Nanobody design against a halobacterial winged helix-turn-helix protein

The target is a winged helix-turn-helix domain-containing protein from Halobacteria; the sequence used may be one domain of it. The site is a largely helical surface, rich in acidic and polar side chains.

Target sequence: MADPGRKPTITDAEILRVVRLLPDPVVTANEISDEIDMTPQGVNSRLDDLVEDGYLRQKNVGSRAVVYWLTESGKEKAATEAA

Starting nanobody: EVQLVESGGGVVQPGGSLRLSCAASGFTFSNYNLYWYRQAAGIERELIARIYTDGSIHYVDSVKGRFTISRDNSENTMYLQMNSLRAEDTGLYYCAARPDYYYGPSREKYWGQGTLVTVSS

Backbone model:
Amino acid sequence: MADPGRKPTITDAEILRVVRLLPDPVVTANEISDEIDMTPQGVNSRLDDLVEDGYLRQKNVGSRAVVYWLTESGKEKAATEAA
Amino acid sequence: EVQLVESGGGVVQPGGSLRLSCAASGFTFSNYNLYWYRQAAGIERELIARIYTDGSIHYVDSVKGRFTISRDNSENTMYLQMNSLRAEDTGLYYCAARPDYYYGPSREKYWGQGTLVTVSS
Repeated sequence: MADPGRKPTITDAEILRVVRLLPDPVVTANEISDEIDMTPQGVNSRLDDLVEDGYLRQKNVGSRAVVYWLTESGKEKAATEAA
Repeated sequence: EVQLVESGGGVVQPGGSLRLSCAASGFTFSNYNLYWYRQAAGIERELIARIYTDGSIHYVDSVKGRFTISRDNSENTMYLQMNSLRAEDTGLYYCAARPDYYYGPSREKYWGQGTLVTVSS
């Protein structure tokens, strides 16, 4: 059940910094979810937005997985100050 | 039934302004992230701006500084103020909505029907 007093505090820049700092060249939603307080399902919807924003690219790997990596503008956004 | 209905489109000269509205019904508006997209002839629909439930906003570079997205949760309405319009802004403008991740993990958006904006001299 949603907590009406809770608000999302994780910014685009914070998510993109996680992608930048994870050790592999590409990342999955589960890997990001392990680093931040967000379910993999929540991470998926944010990542879809970040791809459309032009900050990430994505690729299907077989039929089961999606991997993500930073674009040049994503690297710039990840370097901005957190809110 | 979920409905999103855009309005405010029209014909304007370059440099002109328009304000688009997106009236929403059938869901708890304040729990949804909101988006404006546009589609020019022969091109895939492109995101132009989004506003989240916490008020955070993103604009694509081509509209930044010229367009302003806002939402009024009391009226279940999102707005797009478009200033300094250019010929390349011509297209069909759609609003879209998706539950914020806290309230639901759906990756699919609900879509409006679009409102036409034509920028020509």

All structures and outcomes here are computed predictions, and binding has not been measured. Numbering is sequential along each chain, with no antibody scheme, and residues belong to the nanobody unless marked as the target's.

At the start, Arg50 in CDR2 forms salt bridges with target Asp12 and Asp53. In CDR3, Arg98, Arg107 and Lys109 between them pair with target Asp48, Asp49 and Glu52. Tyr35 in CDR1 and Tyr52 in CDR2 both hydrogen-bond to target Asp49.

1. Changing Asp100 to Gly and Tyr103 to His, both in CDR3, gives a predicted gain. Asp100 had no steady partner, whereas the Gly100 backbone hydrogen-bonds to target Ser45. Tyr103 only grazed target Arg6; His103 rests against target Gln41 and hydrogen-bonds to it. Asp54 and Ser56 gain bonds to the target Ile10 backbone, while Tyr37 loses its bond to target Glu52. Removing a negative charge near an acidic surface may help, though neither change is tested alone. Both carry forward.

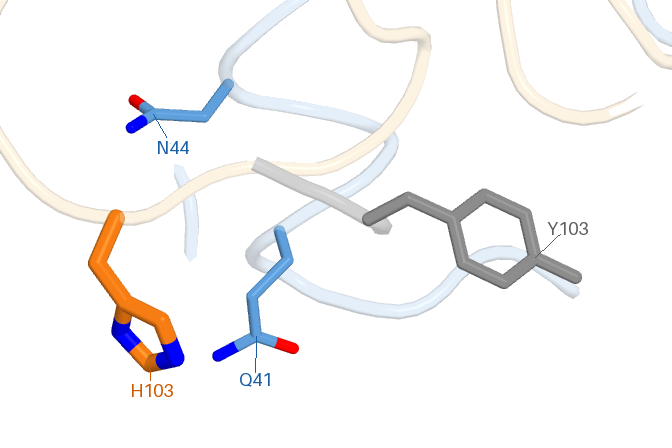
Tyr103 to His beside target Gln41 and Asn44, with the old binder laid onto the new pose, the old side chain gray, the new orange and target residues blue. These views use one predicted model apiece and draw its polar contacts as dashes; the discussion ignores those that don't recur across predictions.

2. With Arg50 to Asn and Gly100 to Thr, the variant ranks far worse than the best design so far. Arg50 bridged target Asp12, Asp49 and Asp53, and Gly100 bonded to target Ser45; now the nanobody cannot be placed reliably. Short, neutral asparagine probably cannot hold three carboxylates, and threonine may strain the loop.

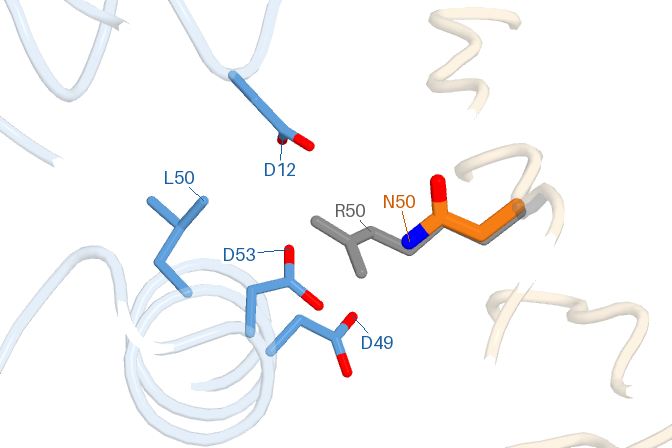
Arg50 to Asn, overlaid on the earlier pose, with target Asp12, Asp49 and Asp53.

3. Arg50 to Leu, Tyr52 to Leu and Gly104 to Tyr bring a large predicted loss. No dependable complex emerges. Leucine can reproduce neither the salt bridges of Arg50 nor the hydrogen bond from Tyr52 to target Asp12. Gly104, which brushed target Asn44, may also lack room for a ring.

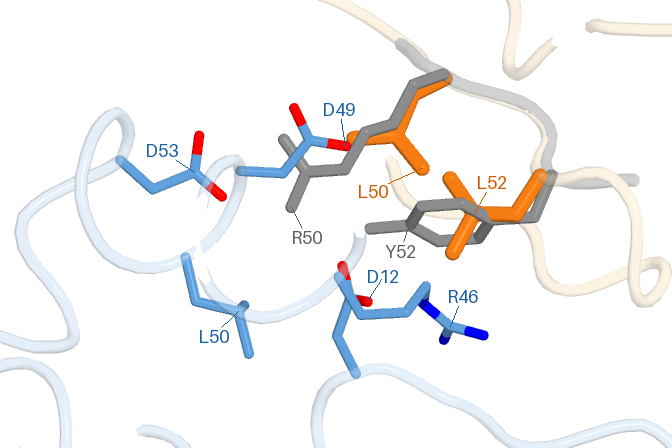
Arg50 to Leu and Tyr52 to Leu on the earlier pose, near target Asp12, Arg46 and Asp49.

4. Ser56 to Lys with Lys109 to Ser is predicted to impair binding severely. Ser56 bonded to the target Ile10 backbone and Lys109 paired with target Glu52; the variant has no clear placement. Net charge is unchanged, suggesting that it matters where a charge sits.

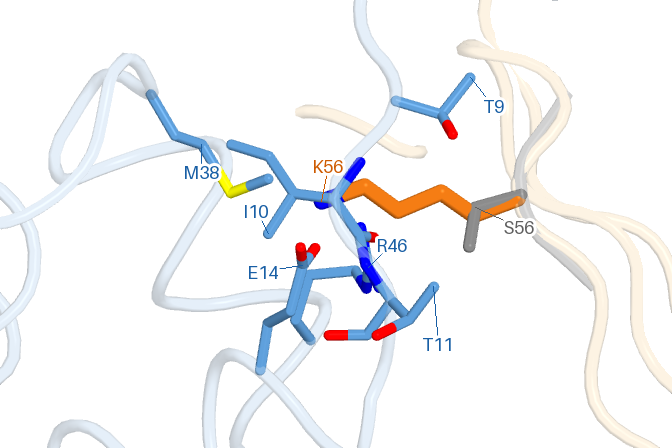
Ser56 to Lys on the earlier pose, beside target Thr9, Ile10 and Thr11.

5. Combining Ser56 to Tyr, Arg98 to Asn and His103 to Leu comes out far behind in the prediction. The old side chains held the target's Ile10 backbone, Asp49 and Glu52, and Gln41, respectively. With three polar anchors altered and the pose uncertain, no single cause can be assigned.

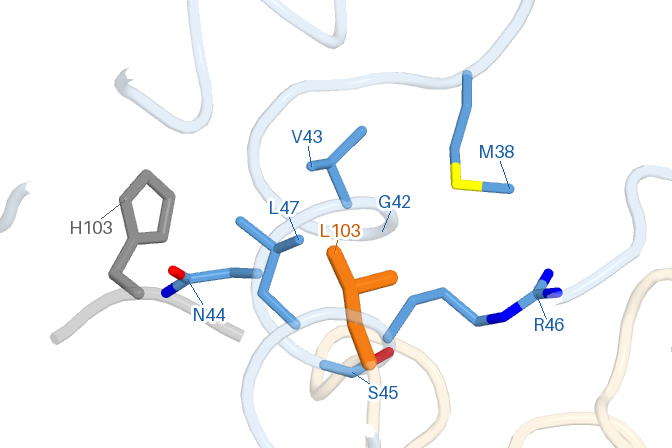
His103 to Leu on the earlier pose, near target Gly42, Asn44 and Ser45.

6. After Tyr52 to Asn and Gly104 to Gln, the modelled interface deteriorates sharply. The Tyr52 ring lay against target Asp12 and Arg46, and asparagine is probably too small to cover both. Glutamine may also restrict CDR3, but there is no trustworthy pose to check.

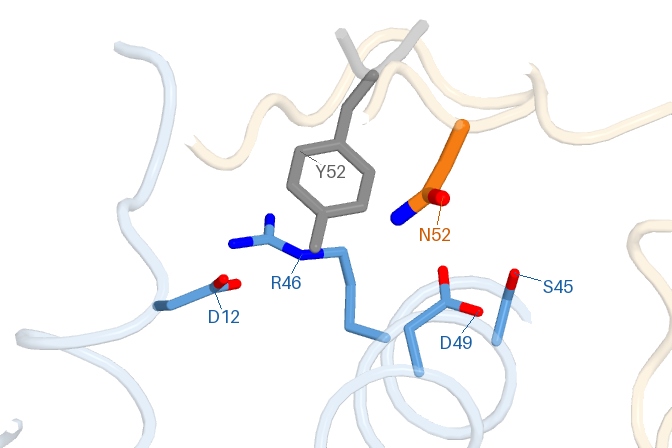
Tyr52 to Asn with target Asp12, Ser45, Arg46 and Asp49.

7. Tyr101 to His and Tyr102 to Gln together rank far worse. Tyr101 covered target Gln41 and Gly42. Tyr102 bonded through its backbone to target Gln41 and Asn44, lay against target Ser45 and Asp48, and hydrogen-bonded to the latter. The nanobody shifts, and the replacements merely skim target Gln41 and Asp48. Aromatic packing may be what holds this stretch of backbone in position.

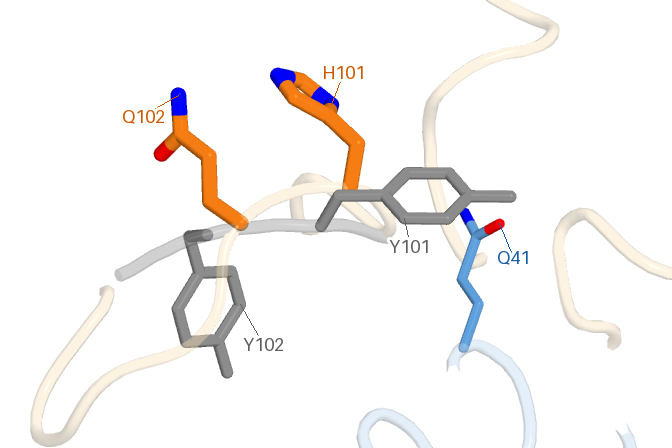
Tyr101 to His and Tyr102 to Gln near target Gln41, with the old binder laid onto the new pose.

8. A large predicted loss follows Tyr35 to Trp and Gly104 to Ile. Tyr35 both touched and hydrogen-bonded to target Asp49, and the variant finds no reliable orientation. Tryptophan is bulkier and lacks the hydroxyl, while branched isoleucine may crowd the loop near target Asn44.

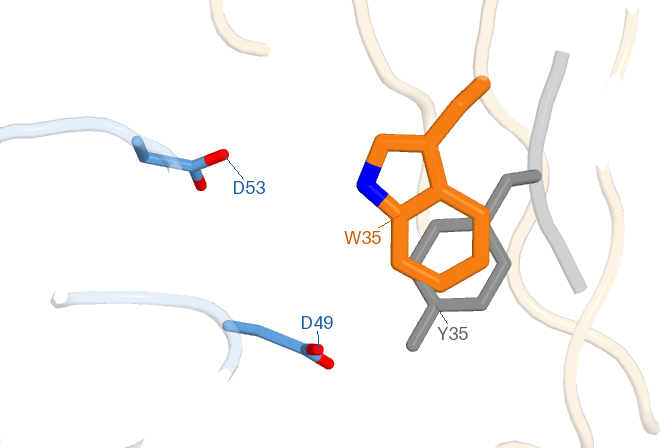
Tyr35 to Trp beside target Asp49 and Asp53.

9. Tyr35 to His with Arg50 to Tyr falls far behind in the prediction. Two partners of target Asp49 change at once, leaving the placement unresolved. Histidine has less reach than tyrosine, and tyrosine lacks the charge that probably suits arginine to the aspartate cluster.

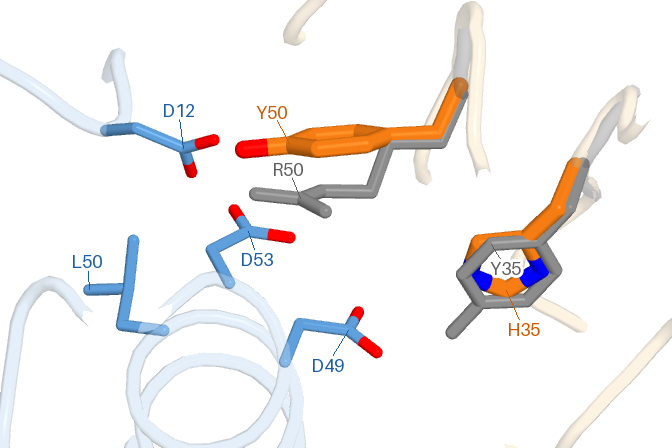
Tyr35 to His and Arg50 to Tyr on the earlier pose, with target Asp12, Asp49 and Asp53.

10. Tyr35 to Thr, Tyr52 to Leu and Arg98 to Glu are predicted to impair binding greatly. No convincing complex forms. Both tyrosines bonded to target aspartates, and glutamate would likely be repelled where Arg98 paired with target Asp49 and Glu52.

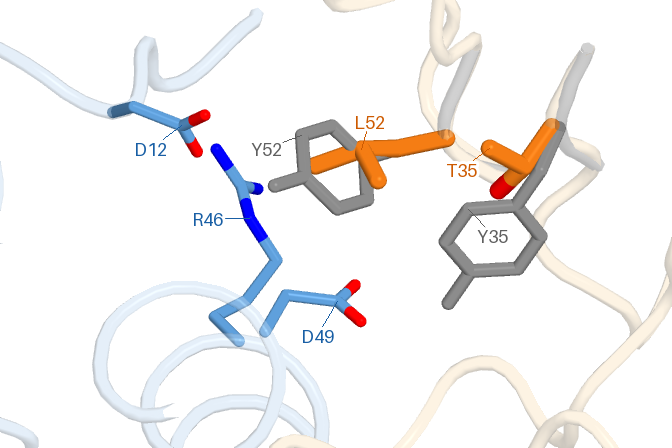
Tyr35 to Thr and Tyr52 to Leu on the earlier pose, with target Asp12, Arg46 and Asp49.

11. The variant with Tyr35 to Asn and His58 to Glu ranks far worse. Its pose is uncertain, but asparagine may fall short of target Asp49. His58 in CDR2 made only glancing contacts, including target Asp12 and Asp53, so glutamate would put one acid near two others.

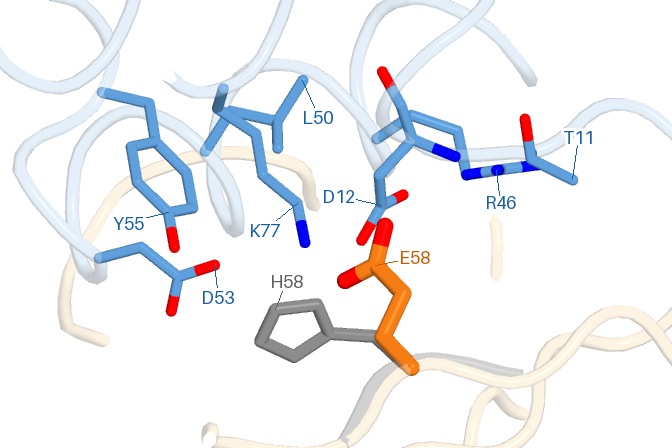
His58 to Glu on the earlier pose, near target Asp12, Asp53, Tyr55 and Lys77.

12. With Arg50 to Ser and Asp54 to Phe, the modelled interface deteriorates badly. The nanobody has no settled position. Serine cannot replace three salt bridges, and phenylalanine cannot keep the bond from Asp54, which sat against target Thr9, to the target Ile10 backbone.

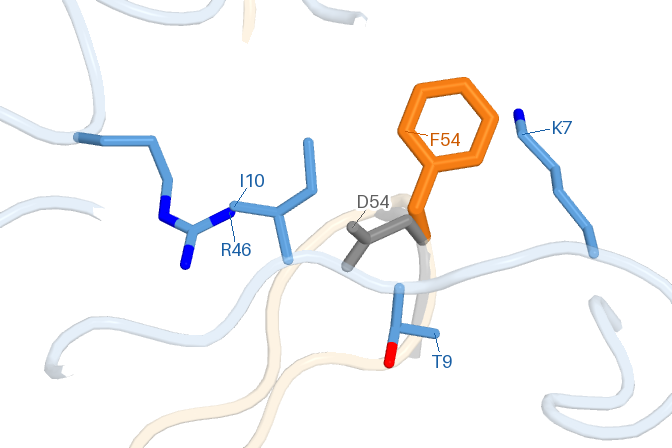
Asp54 to Phe on the earlier pose, beside target Thr9 and Ile10.

13. Arg98 to Lys with Ser106 to Asn comes out ahead in the prediction. Lys98 keeps the salt bridge to target Asp49 but loses that to target Glu52. Ser106 simply lay against target Asp48; Asn106 adds a backbone hydrogen bond there and a side-chain bond to target Glu52, which may outweigh the lost bridge. The bond to target Ser45 passes from Gly100 to Pro99. Both changes are kept.

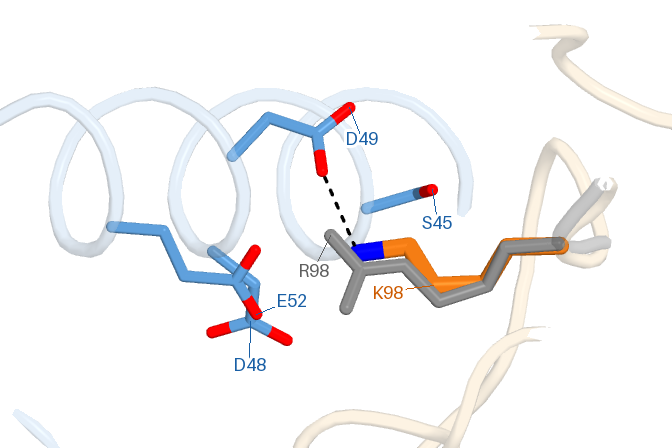
Arg98 to Lys with target Ser45, Asp48, Asp49 and Glu52.

14. Lys98 to Arg, Gly100 to Asp and Tyr101 to Asp produce a large predicted loss. Arg98 still pairs with target Asp49, but neither aspartate finds a steady partner, and position 101 leaves target Gln41. The pose shifts, breaking the bonds from Asp54 and Ser56 to target Ile10. Two added negative charges may push the loop off this acidic surface.

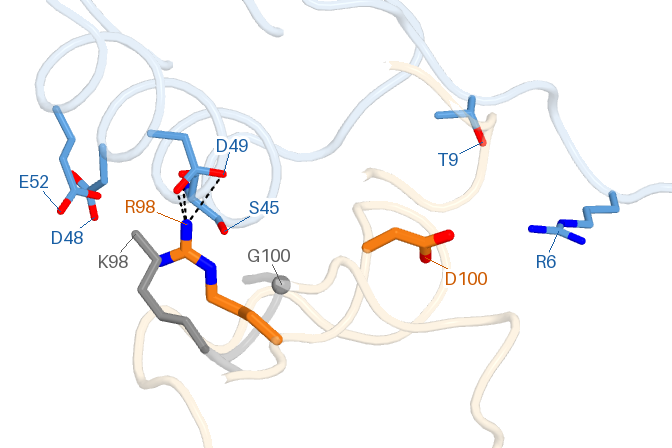
Lys98 to Arg and Gly100 to Asp with target Ser45, Asp48, Asp49 and Glu52.

15. Tyr35 to Phe and Asn106 to Thr rank far worse, with no dependable placement. Phenylalanine keeps the ring but lacks the hydroxyl that bonded to target Asp49, and threonine may not reach target Glu52 as Asn106 did. Either small change could be responsible.

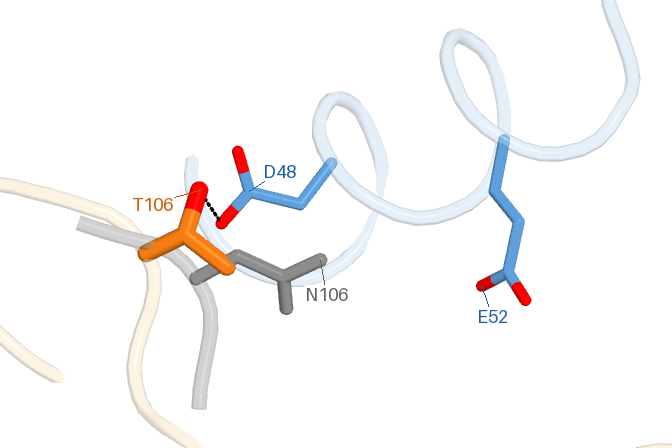
Asn106 to Thr beside target Asp48 and Glu52.

16. Lys98 to Arg, Tyr101 to Asp and His103 to Tyr are predicted to improve binding. Arg98 bridges both target Asp49 and Glu52. Asp101 and Tyr103 lie against target Gln41, although the histidine's hydrogen bond is gone. Arg50 regains its bridge to target Asp49, Gly100 again bonds to target Ser45, and Pro105 meets target Val66. Variant 14 shares the first two changes, so the difference lies at position 100, 103 or both. All three changes carry forward.

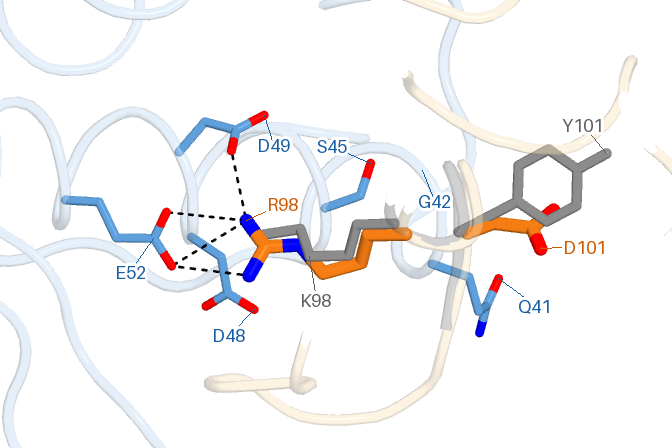
Lys98 to Arg and Tyr101 to Asp with target Gln41, Asp49 and Glu52.

17. Arg50 to Phe with Gly100 to Tyr comes out far behind in the prediction. The complex is poorly defined. An uncharged ring cannot offset target Asp12, Asp49 and Asp53, and tyrosine may obstruct the close approach of the backbone to target Ser45.

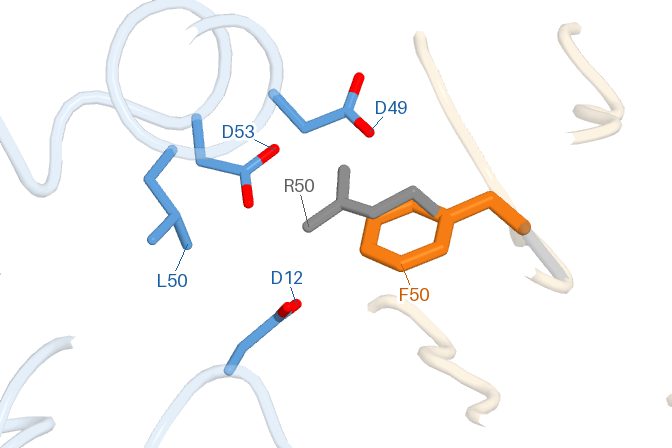
Arg50 to Phe on the earlier pose, with target Asp12, Asp49 and Asp53.

18. Arg50 to Asn and Arg98 to Lys give a large predicted loss, leaving no reliable pose. Both arginines bridged target Asp49 and nearby acids. Lysine keeps the charge and was tolerated in variant 13, so removal of Arg50 is the likelier cause.

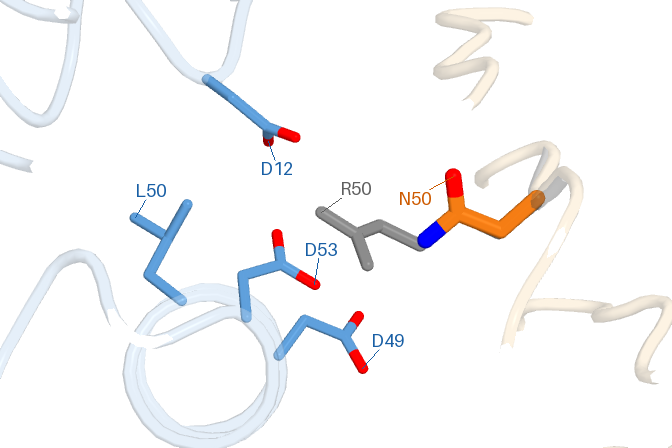
Arg50 to Asn on the earlier pose, near target Asp12, Asp49, Leu50 and Asp53.

The best design overall is variant 16, whose net changes are Asp100 to Gly, Tyr101 to Asp and Ser106 to Asn. It ranks far better than the start, and its interface is predicted with moderate confidence.

Final nanobody: EVQLVESGGGVVQPGGSLRLSCAASGFTFSNYNLYWYRQAAGIERELIARIYTDGSIHYVDSVKGRFTISRDNSENTMYLQMNSLRAEDTGLYYCAARPGDYYGPNREKYWGQGTLVTVSS

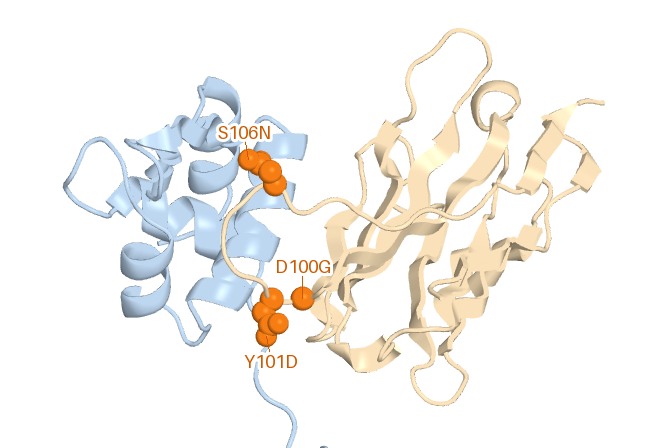
The final complex, with the target pale blue, the nanobody pale orange and side chains that differ from the start as orange spheres.

Against this target, the predictions favor positive charges and hydrogen-bond donors arranged around target Asp49. Arg50 spans target Asp12, Asp49 and Asp53, arginine or lysine at 98 adds another bridge to target Asp49, and Lys109 pairs with target Glu52. Tyrosines at 35, 52 and 102 each combine packing with a hydrogen bond to a target aspartate. In CDR3, the favored design has glycine at 100 close to target Ser45, residues 101 and 103 against target Gln41, and asparagine at 106 bonding to target Asp48 and Gln58.

The predictions disfavor neutral replacements for Arg50, loss of those three tyrosines, larger residues at 104, and acids at 58, 98 or 100, although an acid at 101 can be accommodated. Because every variant combines changes, these preferences for individual positions remain inferences.